Interviewer: The target is an HNH endonuclease from Actinomycetes, or possibly one domain of it: MNKRFCCESCQVCFNQELRRARKRGLPSQRINRAEVFARDNYTCHICLKSIEDKPVVDHLIPLALKDSPGHVWENVAAAHAYCNGSKGARVRPEDYDLYIRLSLGGSVCA

The starting nanobody, numbered sequentially along its chain, is: QVQLVESGGGLVQPGRSLRLSCAASGYSSGFPLAAWYRQAPGKQRELVASIFEGGIAGYADSVKGRFTISRDNGKNTVYLQMNSLKPEDTAVYYCNVNRSNYWGQGTQVTVSS

Folding the sequences together gives this model.
């Protein structure tokens, strides 16, 4: 069987989040998944440990919440799939702090 | 229609204080996120402080400990208390809510001896 193409499909699936933000009237930007992972040096923002395989992009403040900044560069960060699933649709004080820190030119670890 | 009106700027000596106000209209239920930006001549607009509806706030390193962002949700108003002003704080200050594309005219703050 031929090897399945994943990379563009992963970005295509992620582009659905742009549509979700627009439908909610939230701010939205085109965001490349790989650029998020590179910005974060493949560090999970939830557990602060390296992601060795199959990172996901998490919204710090989920799009479903009334105070979400939207689908914007400063509201997305790299995460383990497990950590993202465990966090769910909840938002932690650390997520608000990270949003502000990224907005000010900071990083996940500092 | 959303509108933002900044006020409270002026000319002050170093070490003095100013309080900026931002009146936001066109919001029926408030605004979850508010921020102050500033733009000095020849520079890009930069984020100074942000505050979420629940009160969590953050500040640029250059103003931390001197500036305080606050909000009055009952009046749809955002404030920036600026203490210990320095010449480097000279800029036009703009507020923004919900990361909108709407910008007011801003309010000029000039810190000069």
């Amino acid at each position: 069987m031929n090897k399945r193409f994943c990379c563009e499909s992963c970005q295509v699936c992620f582009n659905q989040e742009l549509r979700r933000a627009r439908k909610r009237g939230l701010p939205s930007q085109r965001i490349n998944r790989a650029e998020v992972f590179a910005r974060d040096n493949y560090t999970c923002h939830i557990c602060l440990k390296s992601i060795e395989d199959k990172p996901v992009v998490d919204h710090l403040i989920p799009l479903a919440l009334k105070d979400s900044p939207g689908h914007v560069w400063e509201n997305v960060a790299a995460a383990h799939a497990y950590c993202n699933g465990s966090k769910g649709a909840r938002v932690r004080p650390e997520d608000y702090d990270l949003y502000i820190r990224l907005s000010l030119g900071g990083s996940v670890c500092a | 229609q959303v509108q933002l009106v900044e006020s409270g700027g002026g000319l002050v000596q170093p070490g003095r204080s100013l309080r900026l106000s931002c009146a936001a209209s066109g919001y029926s239920s408030g605004f979850p996120l508010a921020a102050w930006y500033r733009q000095a001549p020849g520079k890009q607009r930069e984020l100074v402080a942000s505050i979420f509806e629940g009160g969590i706030a953050g500040y640029a390193d250059s103003v931390k400990g001197r500036f305080t962002i606050s909000r009055d949700n009952g009046k749809n108003t955002v404030y920036l208390q600026m203490n210990s002003l320095k010449p480097e704080d000279t800029a036009v200050y703009y507020c923004n809510v919900n990361r909108s594309n709407y910008w007011g005219q801003g309010t000029q703050v000039t810190v000069s001896s």

Designer: Every structure and binding effect here is inferred by computation, not observed.

Interviewer: The first trial is F52→I, in the binder's CDR2. How does it fare?

Designer: It ranks lower than the starting design. F52 lies against the target's P69, in a loop, and the helical residues Y96, Y99 and I100. With isoleucine, no reliable binding pose emerges. The side chain is still hydrophobic, but probably cannot cover that surface as a flat ring does. F52 stays.

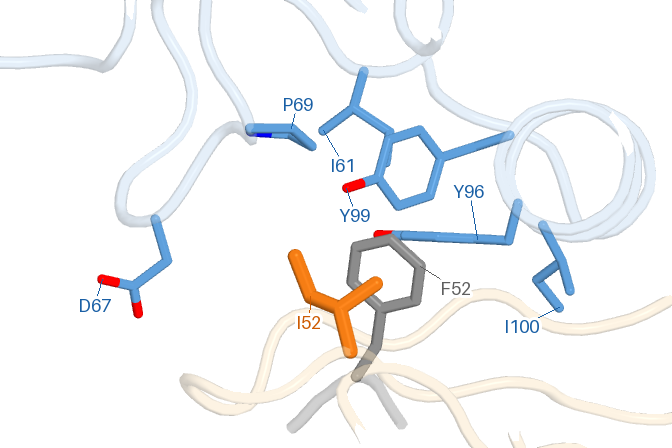
F52→I, with the old side chain gray, the new one orange and the target's residues, including P69, Y96, Y99 and I100, blue. Dashes in these pictures mark polar contacts in a single prediction; the text goes by what most predictions agree on, which may be fewer bonds.

Interviewer: What about F52→M?

Designer: That is a predicted loss, and the placement of the binder is again uncertain. Methionine is longer and more flexible than isoleucine, yet it does not replace the ring among the target's tyrosines. Hydrophobicity alone seems insufficient.

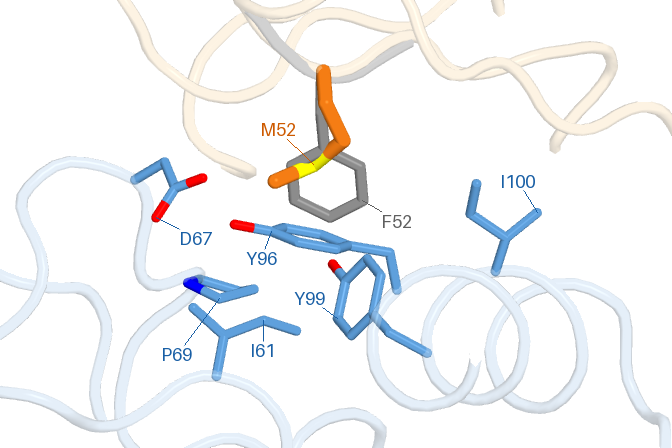
F52→M laid onto the earlier pose, near the target's P69, Y96, Y99 and I100.

Interviewer: And a charged residue there, F52→D?

Designer: It underperforms in silico, with no dependable model of the complex. Aspartate gives up the ring and would put a negative charge against a largely nonpolar patch, where shedding its water is likely to be costly.

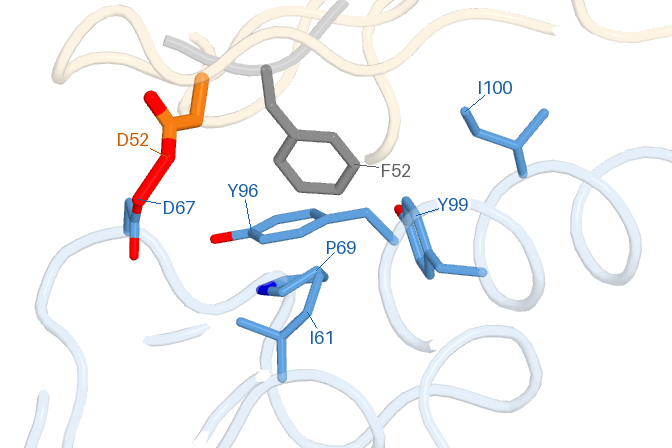
F52→D beside the target's P69, Y96, Y99 and I100.

Interviewer: One position along, what does E53→W do?

Designer: Predicted affinity falls. The binder's E53 forms a salt bridge with K66 in a target loop. Tryptophan cannot supply the charge, and the pose becomes uncertain. The lost pairing, the added bulk or both could be responsible. The starting design remains the running best.

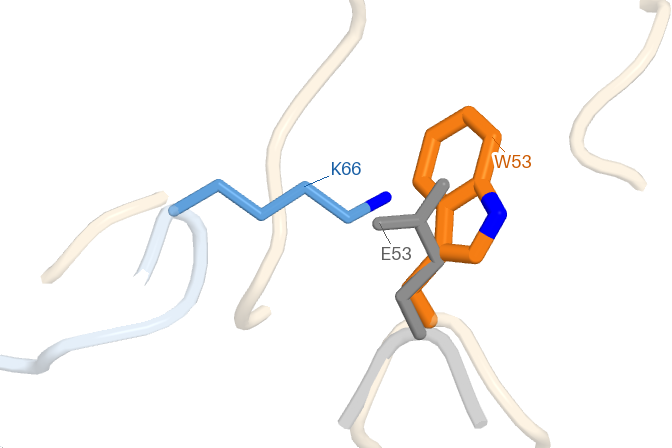
E53→W laid onto the earlier pose, next to the target's K66.

Interviewer: How does S50→R, also in CDR2, compare?

Designer: It scores below the running best. The small serine only grazes the target's I100, and the arginine variant has no trustworthy pose. A long, positively charged side chain may be hard to accommodate beside that hydrophobic helix residue.

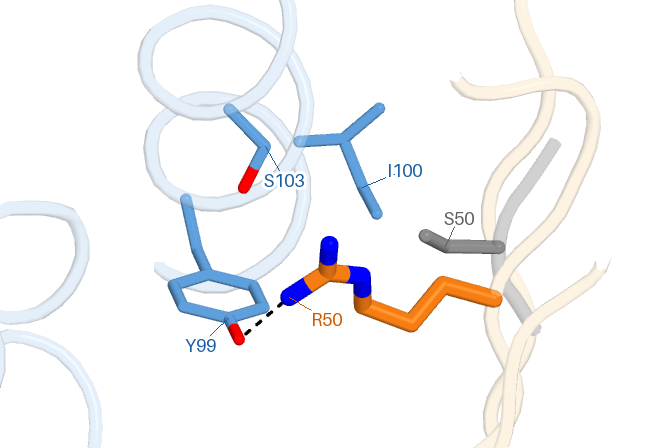
S50→R near the target's Y99, I100 and S103.

Interviewer: What happens with A57→S?

Designer: It ranks higher and becomes the running best. This CDR2 position just brushes the target's I100, whether it holds alanine or serine. The mutation adds a hydroxyl group, but the contacts do not explain the result.

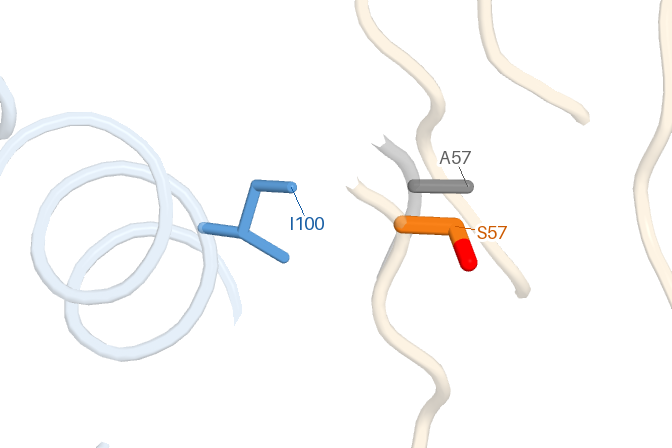
A57→S beside the target's I100.

Interviewer: Now to CDR3, with R99→F on the design carrying S57.

Designer: That brings a large predicted loss. The binder's R99 rests against the target's P27, P69 and V72, forms a salt bridge with E74 and hydrogen bonds to the target's Y99. Arginine suits this mixed site because it has a nonpolar stem and a charged tip. Phenylalanine could offer only packing, and the model no longer settles on a pose.

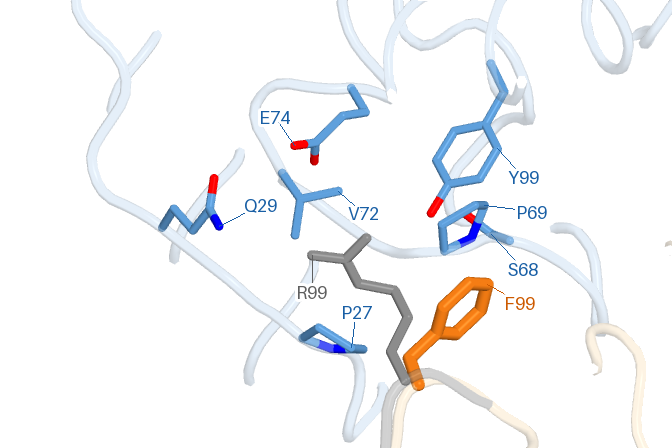
R99→F laid onto the earlier pose, among the target's P27, P69, V72, E74 and Y99.

Interviewer: Back in CDR2, what comes of Y59→N?

Designer: It outperforms the running best in silico, so N59 is carried forward with S57. Both the tyrosine and the smaller, polar asparagine make only glancing contact with the target's L104. The ring appears dispensable, though nothing in the contacts accounts for the improvement.

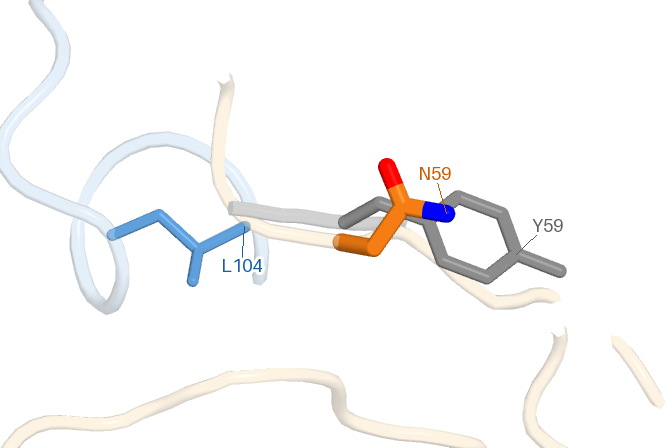
Y59→N near the target's L104.

Interviewer: What is the result of R99→D?

Designer: Predicted affinity falls sharply, and no convincing pose remains. Aspartate is too short to reproduce arginine's packing on the target's P27, P69 and V72. It also reverses the charge facing E74, which would be expected to turn attraction into repulsion. R99 stays.

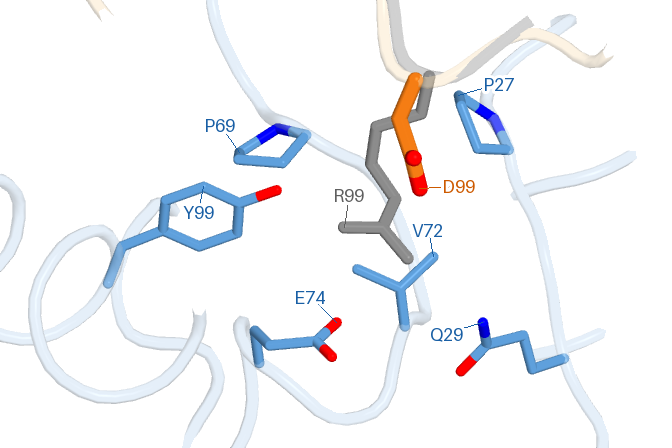
R99→D laid onto the earlier pose, with the target's P27, P69, V72, E74 and Y99.

Interviewer: And G58→Y, between the mutations carried so far?

Designer: It ranks far lower. The binder's G58 sits at the fringe of the target's I100 and L104, and with tyrosine the complex cannot be modelled reliably. There may be no room for a ring so near the helix, or CDR2 may need a backbone shape that glycine adopts more easily.

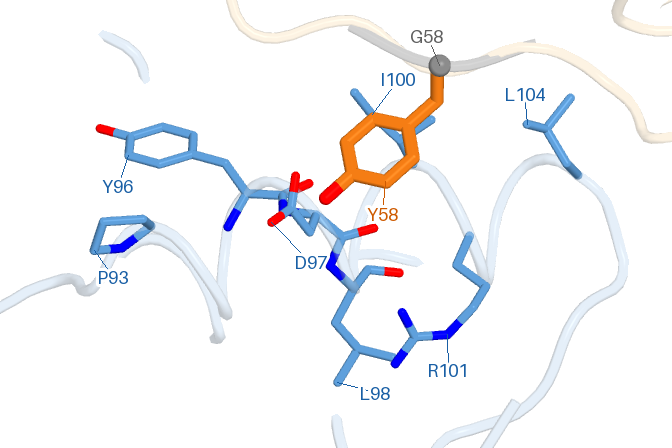
G58→Y laid onto the earlier pose, by the target's Y96, D97, I100, R101 and L104.

Interviewer: In CDR1, how does L33→I do?

Designer: It scores far below the running best. L33 presses against the target's Y99, whereas the isoleucine variant has no clear placement. The two side chains are equal in size and both hydrophobic, but isoleucine branches closer to the backbone. That suggests shape matters here, either for meeting the tyrosine or for holding the loop.

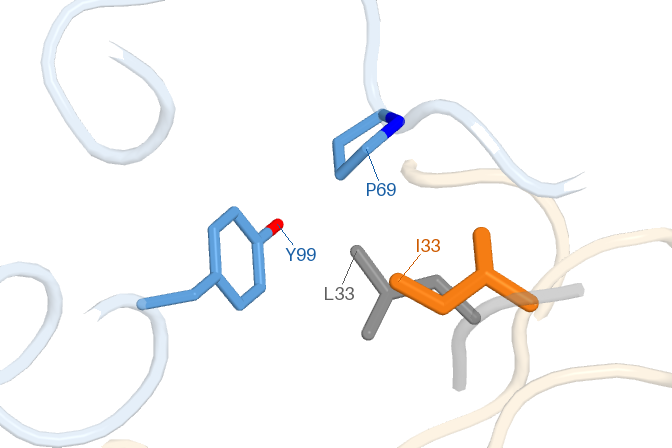
L33→I beside the target's P69 and Y99.

Interviewer: S57→A restores the original residue. Where does that land?

Designer: It ranks about level, so the running best keeps S57. Either residue makes the same faint contact with the target's I100. With N59 present, serine shows no clear advantage, which is a reason not to read much chemistry into its earlier predicted gain.

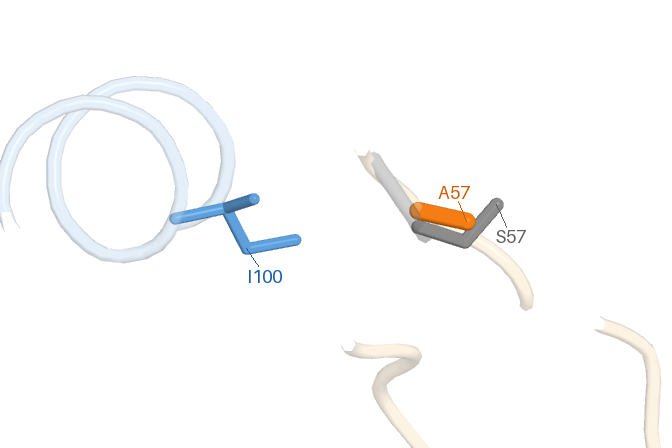
S57→A next to the target's I100.

Interviewer: What about a different ring, F52→H?

Designer: It underperforms badly in silico, and the pose is unresolved. Histidine is aromatic, but smaller and more polar than phenylalanine, so it probably suits the target's P69, Y96, Y99 and I100 poorly. Taken with isoleucine, methionine and aspartate, this points to a need for a ring that is both broad and hydrophobic.

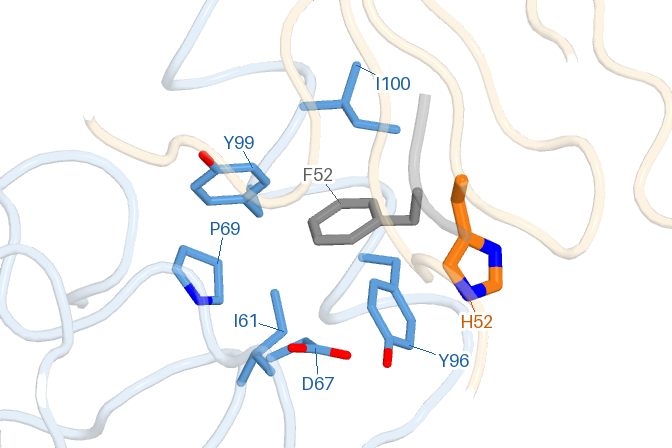
F52→H among the target's P69, Y96, Y99 and I100.

Interviewer: How does R99→P turn out?

Designer: It is a large predicted loss, without a credible pose. Proline has neither the reach for arginine's packing nor the groups for its bonds to the target's E74 and Y99, and it may also distort CDR3. Phenylalanine, aspartate and proline all lack the long, positively charged side chain, which is the simplest shared explanation.

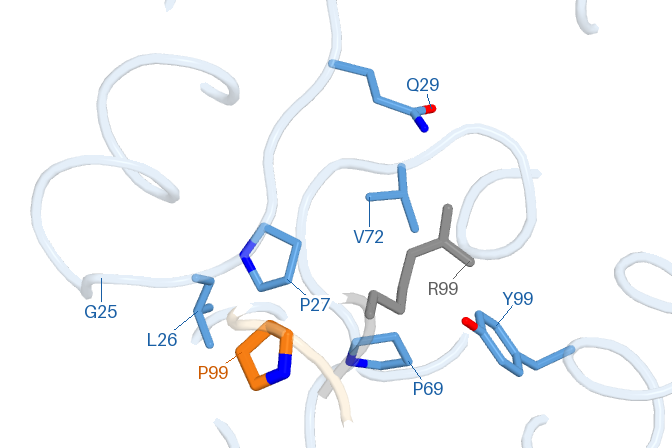
R99→P laid onto the earlier pose, near the target's P27, P69, V72 and Y99.

Interviewer: What does P32→L do in CDR1?

Designer: Predicted affinity rises sharply, and this becomes the running best. P32 lies against D67 in a target loop. Leucine keeps that packing and adds a backbone hydrogen bond to D67. Proline has no backbone NH and restricts the chain, so replacing it plausibly frees a donor or lets CDR1 settle differently.

Other contacts shift too. The binder's N98 now packs against D67 and hydrogen bonds to it, and F52 reaches the target's I61, while R99 loses its hydrogen bond to the target's Y99. The predicted gain may come from this wider rearrangement as much as from leucine's side chain.

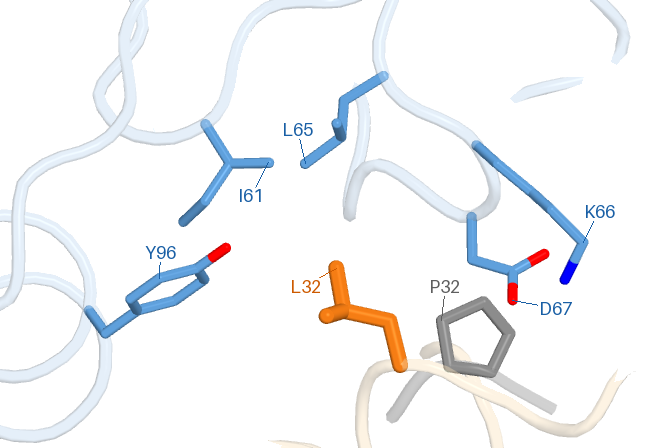
P32→L with the target's I61, L65, K66, D67 and Y96.

Interviewer: With L32 in place, what follows from S50→M?

Designer: Predicted affinity is essentially unchanged, and S50 stays. Serine by now packs against the target's I100. Methionine extends that to Y99 and S103, and the binder's R99 regains its hydrogen bond to the target's Y99. More contacts do not necessarily make a better design. Since a long neutral side chain fits, arginine's earlier trouble may lie in its charge, although that trial used a different background.

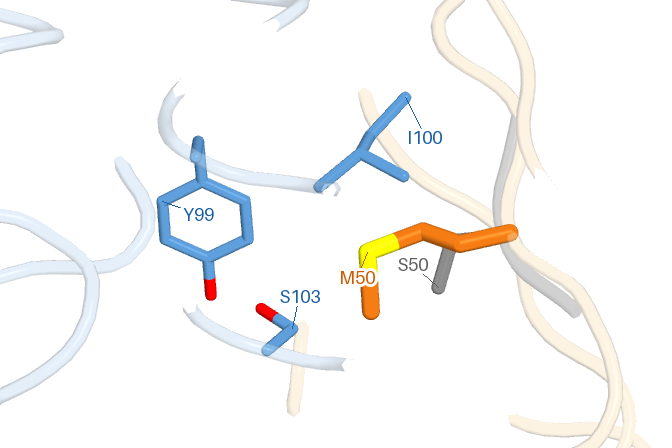
S50→M against the target's Y99, I100 and S103.

Interviewer: And N59→F?

Designer: It scores about the same as the running best, which keeps N59. Phenylalanine only skims the target's L104, as asparagine does. Elsewhere the binder's R99 picks up packing on the target's P69, with no evident benefit. Because a ring is tolerated here, the predicted gain from Y59→N cannot simply be put down to removing bulk.

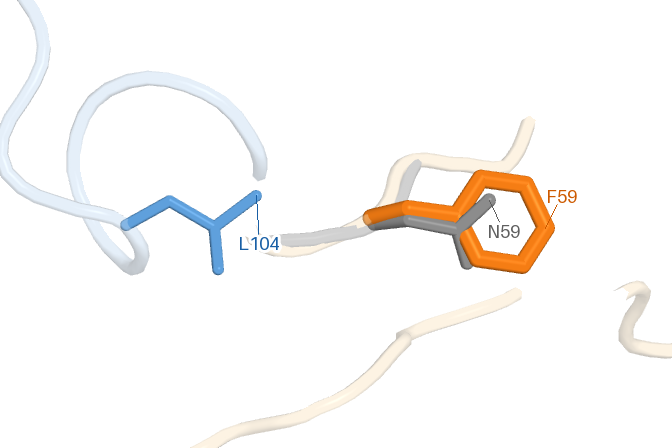
N59→F near the target's L104.

Interviewer: What about its neighbour, G58→F?

Designer: That ranks far lower, and the binder's placement becomes doubtful. Glycine's light touch on the target's I100 and L104 might look like a chance to add hydrophobic packing. But phenylalanine fails as tyrosine did, so the hydroxyl is unlikely to be the problem. Crowding or backbone strain would fit both.

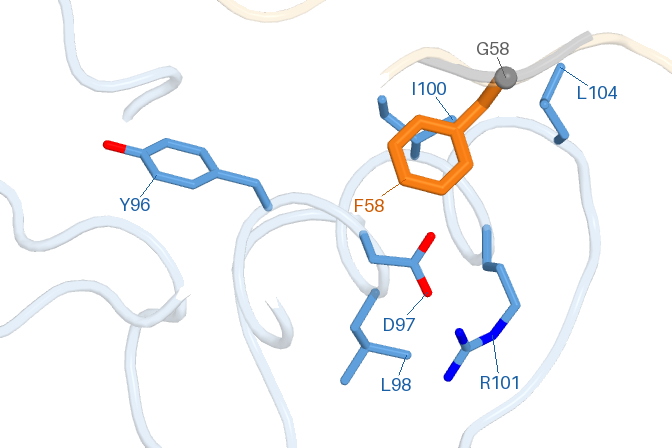
G58→F laid onto the earlier pose, by the target's Y96, D97, I100, R101 and L104.

Interviewer: How does G58→Y fare now that the binder carries L32?

Designer: It is again a large predicted loss, with no reliable pose to replace glycine's slight contact with the target's I100 and L104. The new bonds around the target's D67 do not appear to compensate, and G58 stays.

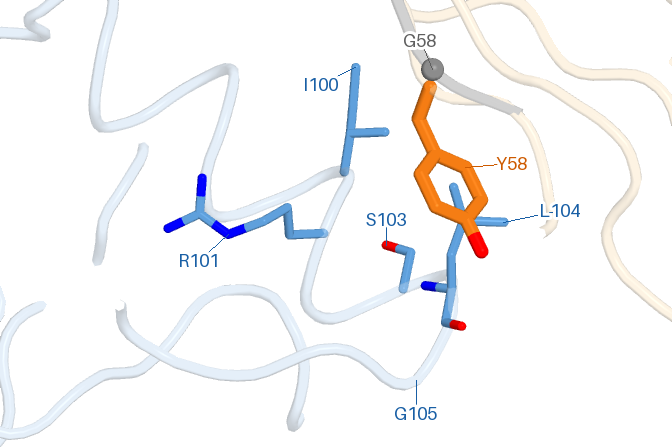
G58→Y laid onto the earlier pose, near the target's I100, R101, S103, L104 and G105.

Interviewer: Which design is best overall?

Designer: The one carrying P32→L + A57→S + Y59→N. It ranks far higher than the start and has a confidently predicted interface, with P32→L giving the largest step. Its sequence is: QVQLVESGGGLVQPGRSLRLSCAASGYSSGFLLAAWYRQAPGKQRELVASIFEGGISGNADSVKGRFTISRDNGKNTVYLQMNSLKPEDTAVYYCNVNRSNYWGQGTQVTVSS

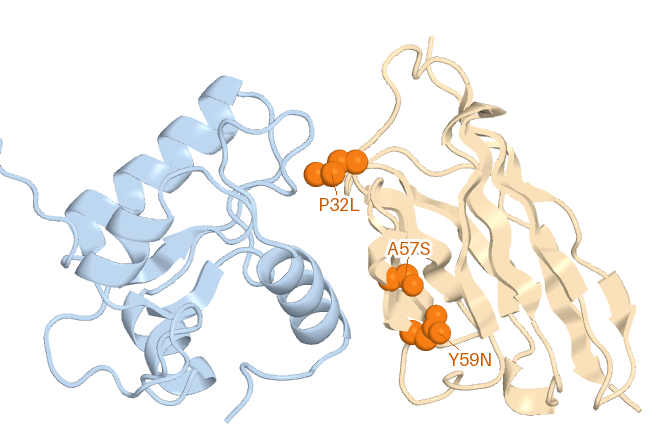
The final complex, with the target pale blue, the binder pale orange and the side chains that differ from the start as orange spheres.

Interviewer: So what does this target want from a binder?

Designer: The predictions favor hydrophobic cover for its helical surface. The binder's F52 supplies a broad nonpolar ring against the target's Y96, Y99 and I100, and the nearby loop residue I61. L33 meets the target's Y99 and seems to need leucine's shape. Around them, the binder's S50 rests on I100, its I56 on P93, Y96 and D97, and its framework L47 on S103 and L104, though I56 and L47 go untested.

On the target's loops, the predictions favor matched polar groups. The binder's R99 pairs its positive charge with E74 while packing on P27 and V72. The target's D67 takes hydrogen bonds from the binder's N98 and the backbone of L32, where leucine is much preferred to proline. Glutamate is preferred to tryptophan at binder position 53, although its starting salt bridge to K66 is not among the final contacts.

The models argue against replacing F52 or R99, isoleucine at 33, arginine at 50 and aromatic rings in place of G58. Binder positions 57 and 59 look more forgiving, and neither carries much of the predicted interface.